Q: The target is a carboxypeptidase regulatory-like domain-containing protein from Flavobacteriia bacterium 40-80.

Target sequence: MKSSNKYILFVLVFVVAFFTGCKPKKDTVAKIYVYNNTNKVIPECRVVLWGKASPDGKGQENVVIYETAYTNSAGEAVFYFSELYQKGMAGVAILNIEAKKGNYNGSGIIKVEEEITNEATVYIAP

Starting nanobody, numbered sequentially: QVQLQESGGGLVQAGGSLRLSCTTSGLTEDIPIVSWFRQAPGEEREFVGAIIWVVGLTDYADSVKGRFTISRDNAKNTFYLQMNSLKTEDTAVYYCAAGRSSGVRYPEKYDYWGQGTQVTVSS

A: All structures and changes in binding here are computed, not measured.

Q: What does R105H do, in the binder's CDR3?

A: It is predicted to be harmful. Arg105 only grazes the target's Asn62, yet with histidine the binder has no reliable placement. So faint a contact does not explain this.

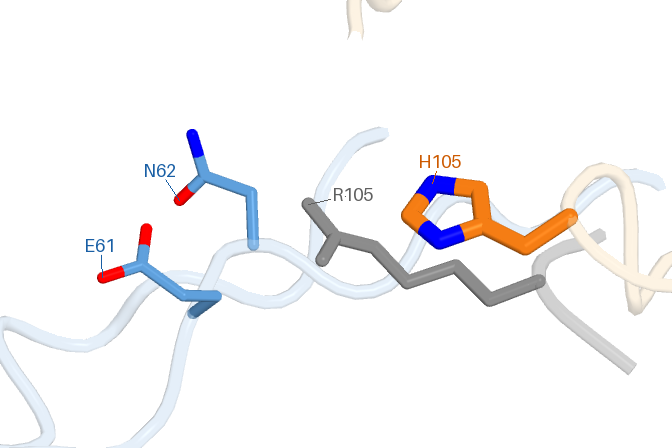
R105H beside the target's Glu61 and Asn62, with the old side chain gray, the new one orange and target residues blue. These views use one predicted model apiece and draw its polar contacts as dashes; only those that persist from model to model count as bonds in the text.

Q: What about T58R/G103L/R105S, spanning CDR2 and CDR3?

A: This mutant is predicted to be helpful and becomes the best design so far. Gly103 hardly reaches the target's Leu84, whereas leucine rests against Glu83, Leu84 and Lys87, plausibly covering greasy surface. Arg58 loses threonine's backbone hydrogen bond to the target's Lys52, and Ser105 makes no lasting contact. All three carry forward, with no way to divide the credit.

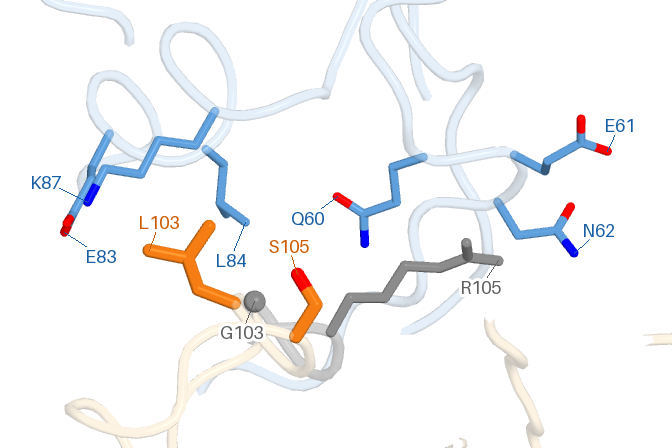
G103L and R105S with the target's Asn62, Glu83, Leu84 and Lys87.

Q: And S102W, in CDR3?

A: The replacement is predicted to be very damaging. Ser102 hydrogen-bonds to the target's Glu67 and the backbone of Tyr66. Tryptophan keeps a bond to Glu67 and reaches Phe81 and Leu84, but loses the Tyr66 bond, while the binder's Leu103 leaves Glu83 and Leu84. Its bulk probably displaces the loop.

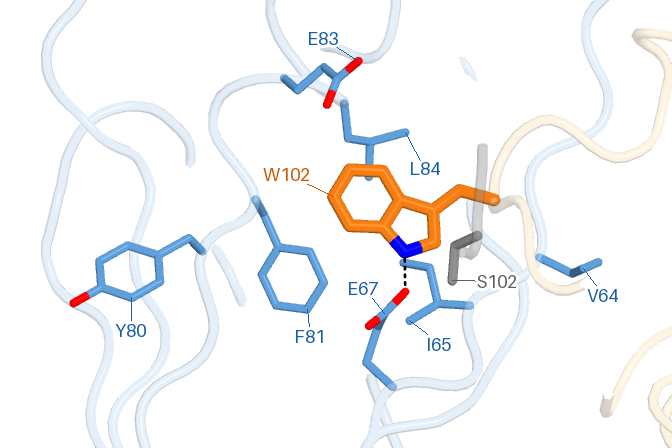
S102W among the target's Ile65, Glu67, Phe81 and Leu84.

Q: How does S102Y compare?

A: It too is predicted to be highly damaging. Serine's hydrogen bonds to the target's Tyr66 and Glu67 give way to an uncertain pose. Tyrosine also has a hydroxyl, but on a ring likely too large for this spot.

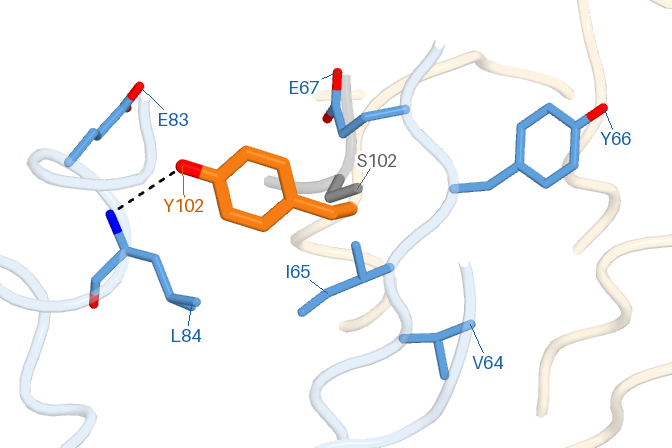
S102Y near the target's Tyr66, Glu67 and Leu84.

Q: What happens with E29S/K109E, in CDR1 and CDR3?

A: The pair is predicted to be harmful. Ser29 loses glutamate's faint contact with the target's Arg46, and position 109 trades a salt bridge with the target's Glu83 for one with Lys87. The pose shifts, and the binder's Ser102 loses contact with Ile65. Neither replacement can be blamed alone.

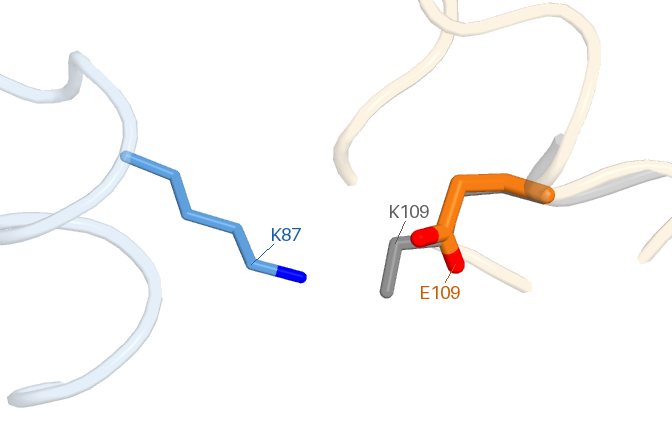
K109E and the target's Lys87, with the old binder laid onto the new pose.

Q: And V54I/R100M, in CDR2 and CDR3?

A: These are predicted to be harmless but bring no gain, so they are not kept. Isoleucine lies against the target's Tyr66 as valine does, and methionine, like arginine, only brushes it.

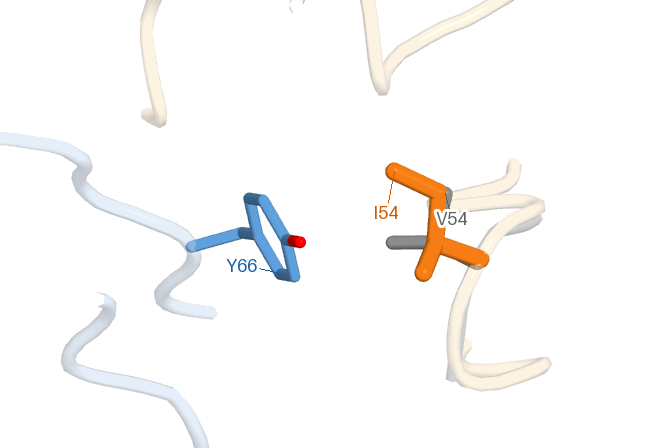
V54I beside the target's Tyr66.

Q: What comes of I52L/L57V/S102R?

A: The combination is predicted to be very harmful, leaving no dependable pose. It alters the binder's Ile52, which touches the target's Val64 and Tyr66, and Leu57, which lies along Trp50, Gly51 and Lys52. It also puts a long side chain in place of Ser102. Any of these could contribute.

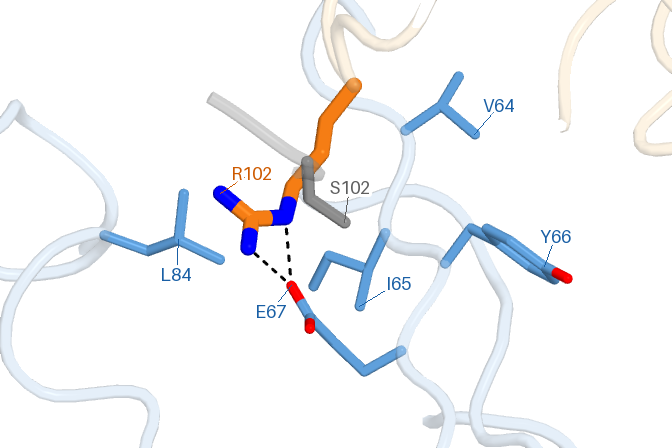
S102R with the target's Val64, Tyr66 and Glu67.

Q: What about I52E, in CDR2?

A: On its own it is predicted to be severely damaging. Isoleucine fits against the target's Val64 and Tyr66, while with glutamate the binder finds no convincing position. Burying a charge against this hydrophobic patch is probably costly.

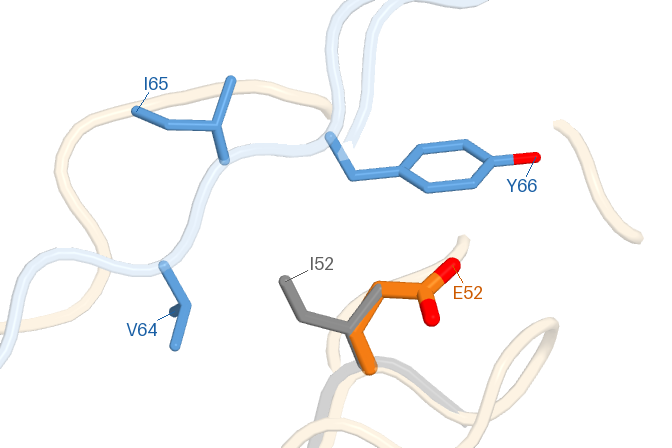
I52E by the target's Val64 and Tyr66, with the mutant laid onto the earlier pose.

Q: How does R100Y fare?

A: It is predicted to be harmful. Both side chains just skim the target's Tyr66, and the binder's Ser102 loses contact with Ile65. The ring may disturb CDR3, but the contacts give little explanation.

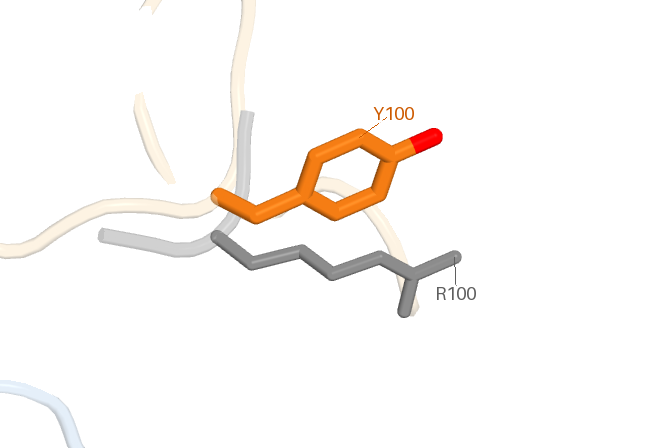
R100Y, with no target residue close enough to be drawn.

Q: And S102W/V104E?

A: Together they are predicted to be very damaging, and the pose becomes uncertain. The binder gives up Ser102's hydrogen bonding and Val104's hydrophobic contact with the target's Val64. Tryptophan already fares badly alone, so glutamate's share is unknown.

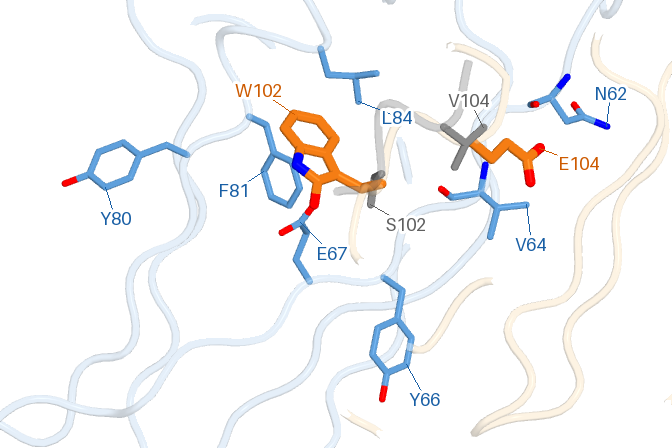
S102W and V104E near the target's Val64, Tyr66 and Glu67.

Q: What does V55F/D59Q do in CDR2?

A: This mutant is predicted to be highly harmful. Phe55 touches the target's Trp50 and Tyr66 as valine does. Gln59 keeps aspartate's contact with the target's Val64 and adds a hydrogen bond to its backbone. These contacts do not account for the result.

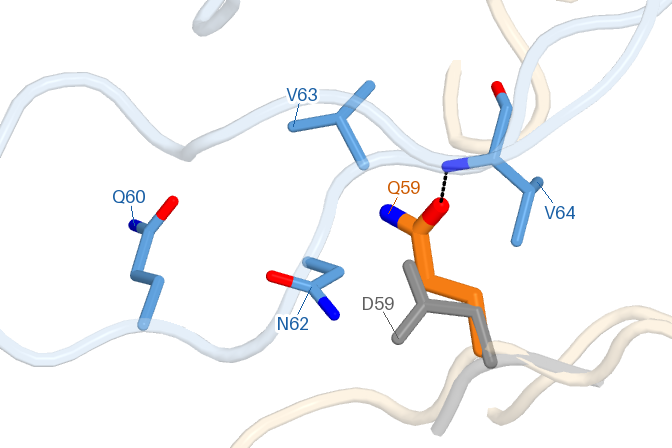
D59Q beside the target's Asn62 and Val64.

Q: And I52V/V54P, in the same loop?

A: The pair is predicted to be advantageous, giving a new best design so far. Val52 still meets the target's Val64 and Tyr66, and Pro54 still meets Tyr66. Elsewhere, the binder's Glu29 gains a salt bridge to Arg46, and its Asp59 and Asp62 gain hydrogen bonds to Asn62 and Glu61, respectively. A smaller side chain and a stiffer loop may seat the binder better, though neither replacement is tested alone.

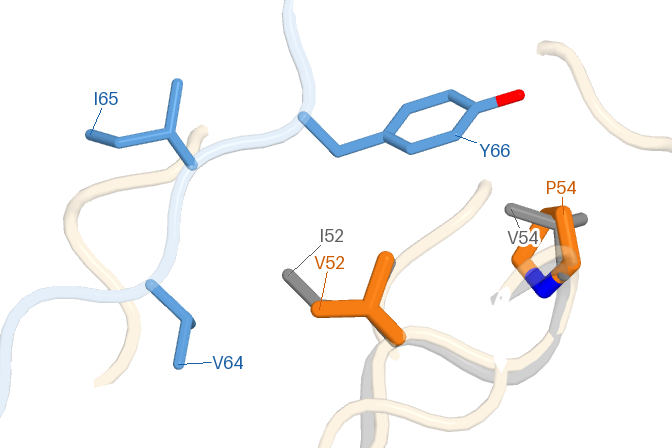
I52V and V54P with the target's Val64 and Tyr66.

Q: What happens with S102K?

A: It is predicted to be very damaging. Lysine forms a salt bridge with the target's Glu67, but serine's hydrogen bonds to Tyr66 and Glu67 disappear and the pose shifts. As with the aromatic rings, size seems to be the problem, even with a complementary charge.

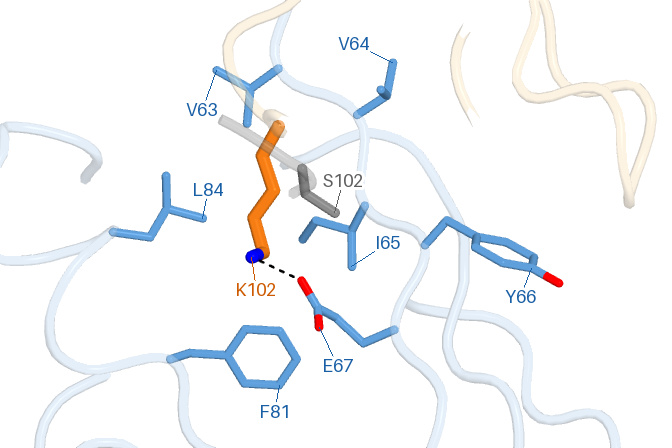
S102K among the target's Val64, Ile65, Glu67 and Leu84.

Q: What about L57K/Y106F?

A: This pair is predicted to be severely harmful, with no trustworthy pose. Leu57 lies along the target's Trp50, Gly51 and Lys52, where another lysine could be repelled. Tyr106, which touches the target's Gln60 and Lys87, loses its hydroxyl. The two effects cannot be separated.

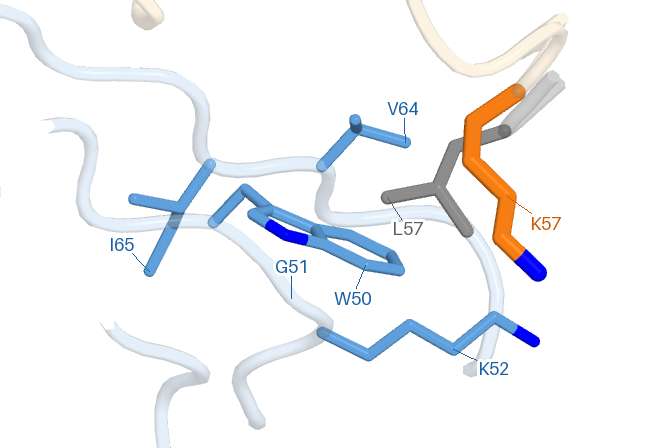
L57K near the target's Trp50, Gly51 and Lys52.

Q: And K109E by itself?

A: It is predicted to be helpful and joins the best design so far. Lys109 forms a salt bridge with the target's Glu83 but also sits near the like-charged Lys87. Glutamate has no steady contact, so relief of that repulsion may be the benefit. The binder's Ile33 and framework Phe47 gain contacts with Val64 and Asn62, respectively, while its Asp30 loses a salt bridge to Arg46. The earlier mutant containing K109E also carries E29S and lacks I52V/V54P, so context may matter.

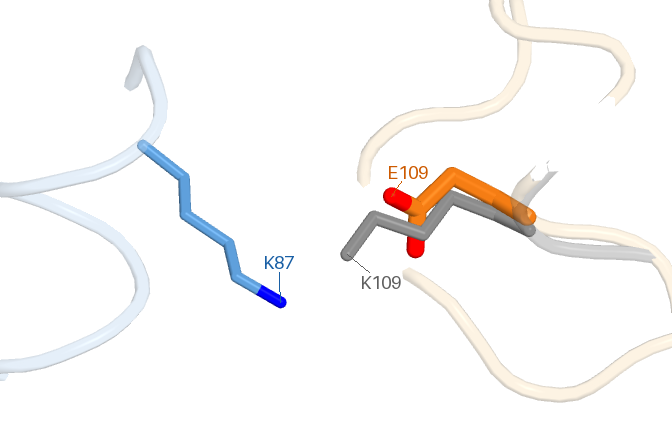
K109E and the target's Lys87, with the old binder laid onto the new pose.

Q: How does D59S/L103E/Y106H fare?

A: The three together are predicted to be very damaging. Ser59 keeps a hydrogen bond to the target's Asn62 but loses aspartate's salt bridge to Lys52. Glu103 gives up leucine's snug fit against the target's Gln60, Leu84 and Lys87, and His106 loses tyrosine's contact with Gln60. Both loops seem to loosen their hold.

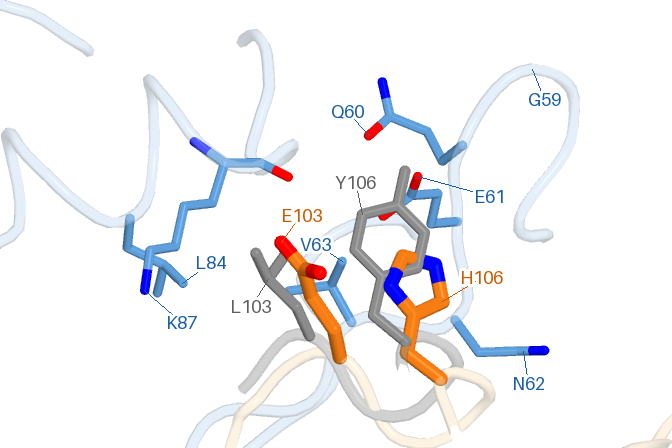
L103E and Y106H with the target's Gln60, Leu84 and Lys87.

Q: And V52P/S105T?

A: This mutant is predicted to be highly harmful, and its placement is unreliable. Val52 touches the target's Val64 and Tyr66, while Ser105 only skirts its Gln60, Glu61 and Asn62. Proline may distort the backbone leading into CDR2, but threonine could also contribute.

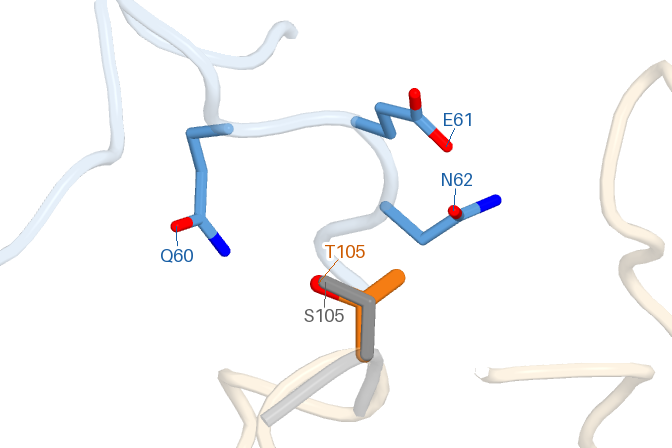
S105T near the target's Gln60, Glu61 and Asn62, with the mutant laid onto the earlier pose.

Q: Which design is best overall?

A: The one carrying I52V/V54P/T58R/G103L/R105S/K109E. It is predicted to bind far better than the start, with a confidently modelled interface.

Its sequence is: QVQLQESGGGLVQAGGSLRLSCTTSGLTEDIPIVSWFRQAPGEEREFVGAIVWPVGLRDYADSVKGRFTISRDNAKNTFYLQMNSLKTEDTAVYYCAAGRSSLVSYPEEYDYWGQGTQVTVSS

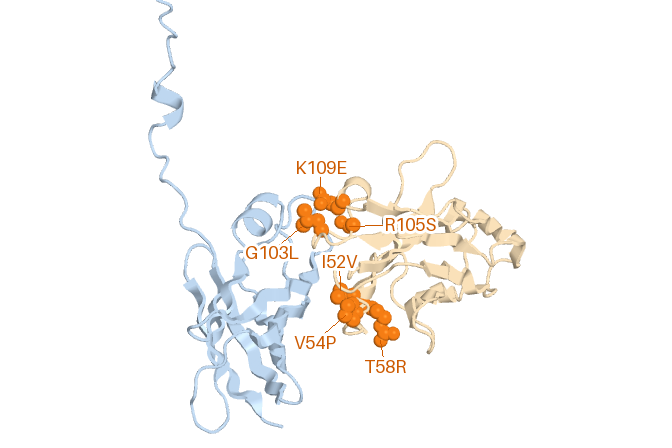
The whole final complex, with the target pale blue, the binder pale orange and side chains that differ from the start as orange spheres.

Q: What does this target want from a binder?

A: The predictions favor compact hydrophobic side chains over the target's Trp50, Val64 and Tyr66, supplied by the binder's Pro32, Ile33, Val52, Pro54, Val55 and Leu57. In CDR3 they favor a small serine at 102, which in the best design hydrogen-bonds to the backbone of the target's Val64. Beside it, Leu103 covers the target's Gln60, Leu84 and Lys87, and Val104 pairs backbone to backbone with Asn62.

Around this core, the binder's Glu29 and Asp59 form salt bridges with the target's Arg46 and Lys52, respectively, and glutamate is preferred to lysine at binder position 109.

On the binder, the predictions argue against large side chains at 102, glutamate at 52 and tyrosine at 100. Charges at 57, 103 and 104 are also suspect, though they appear only alongside other replacements.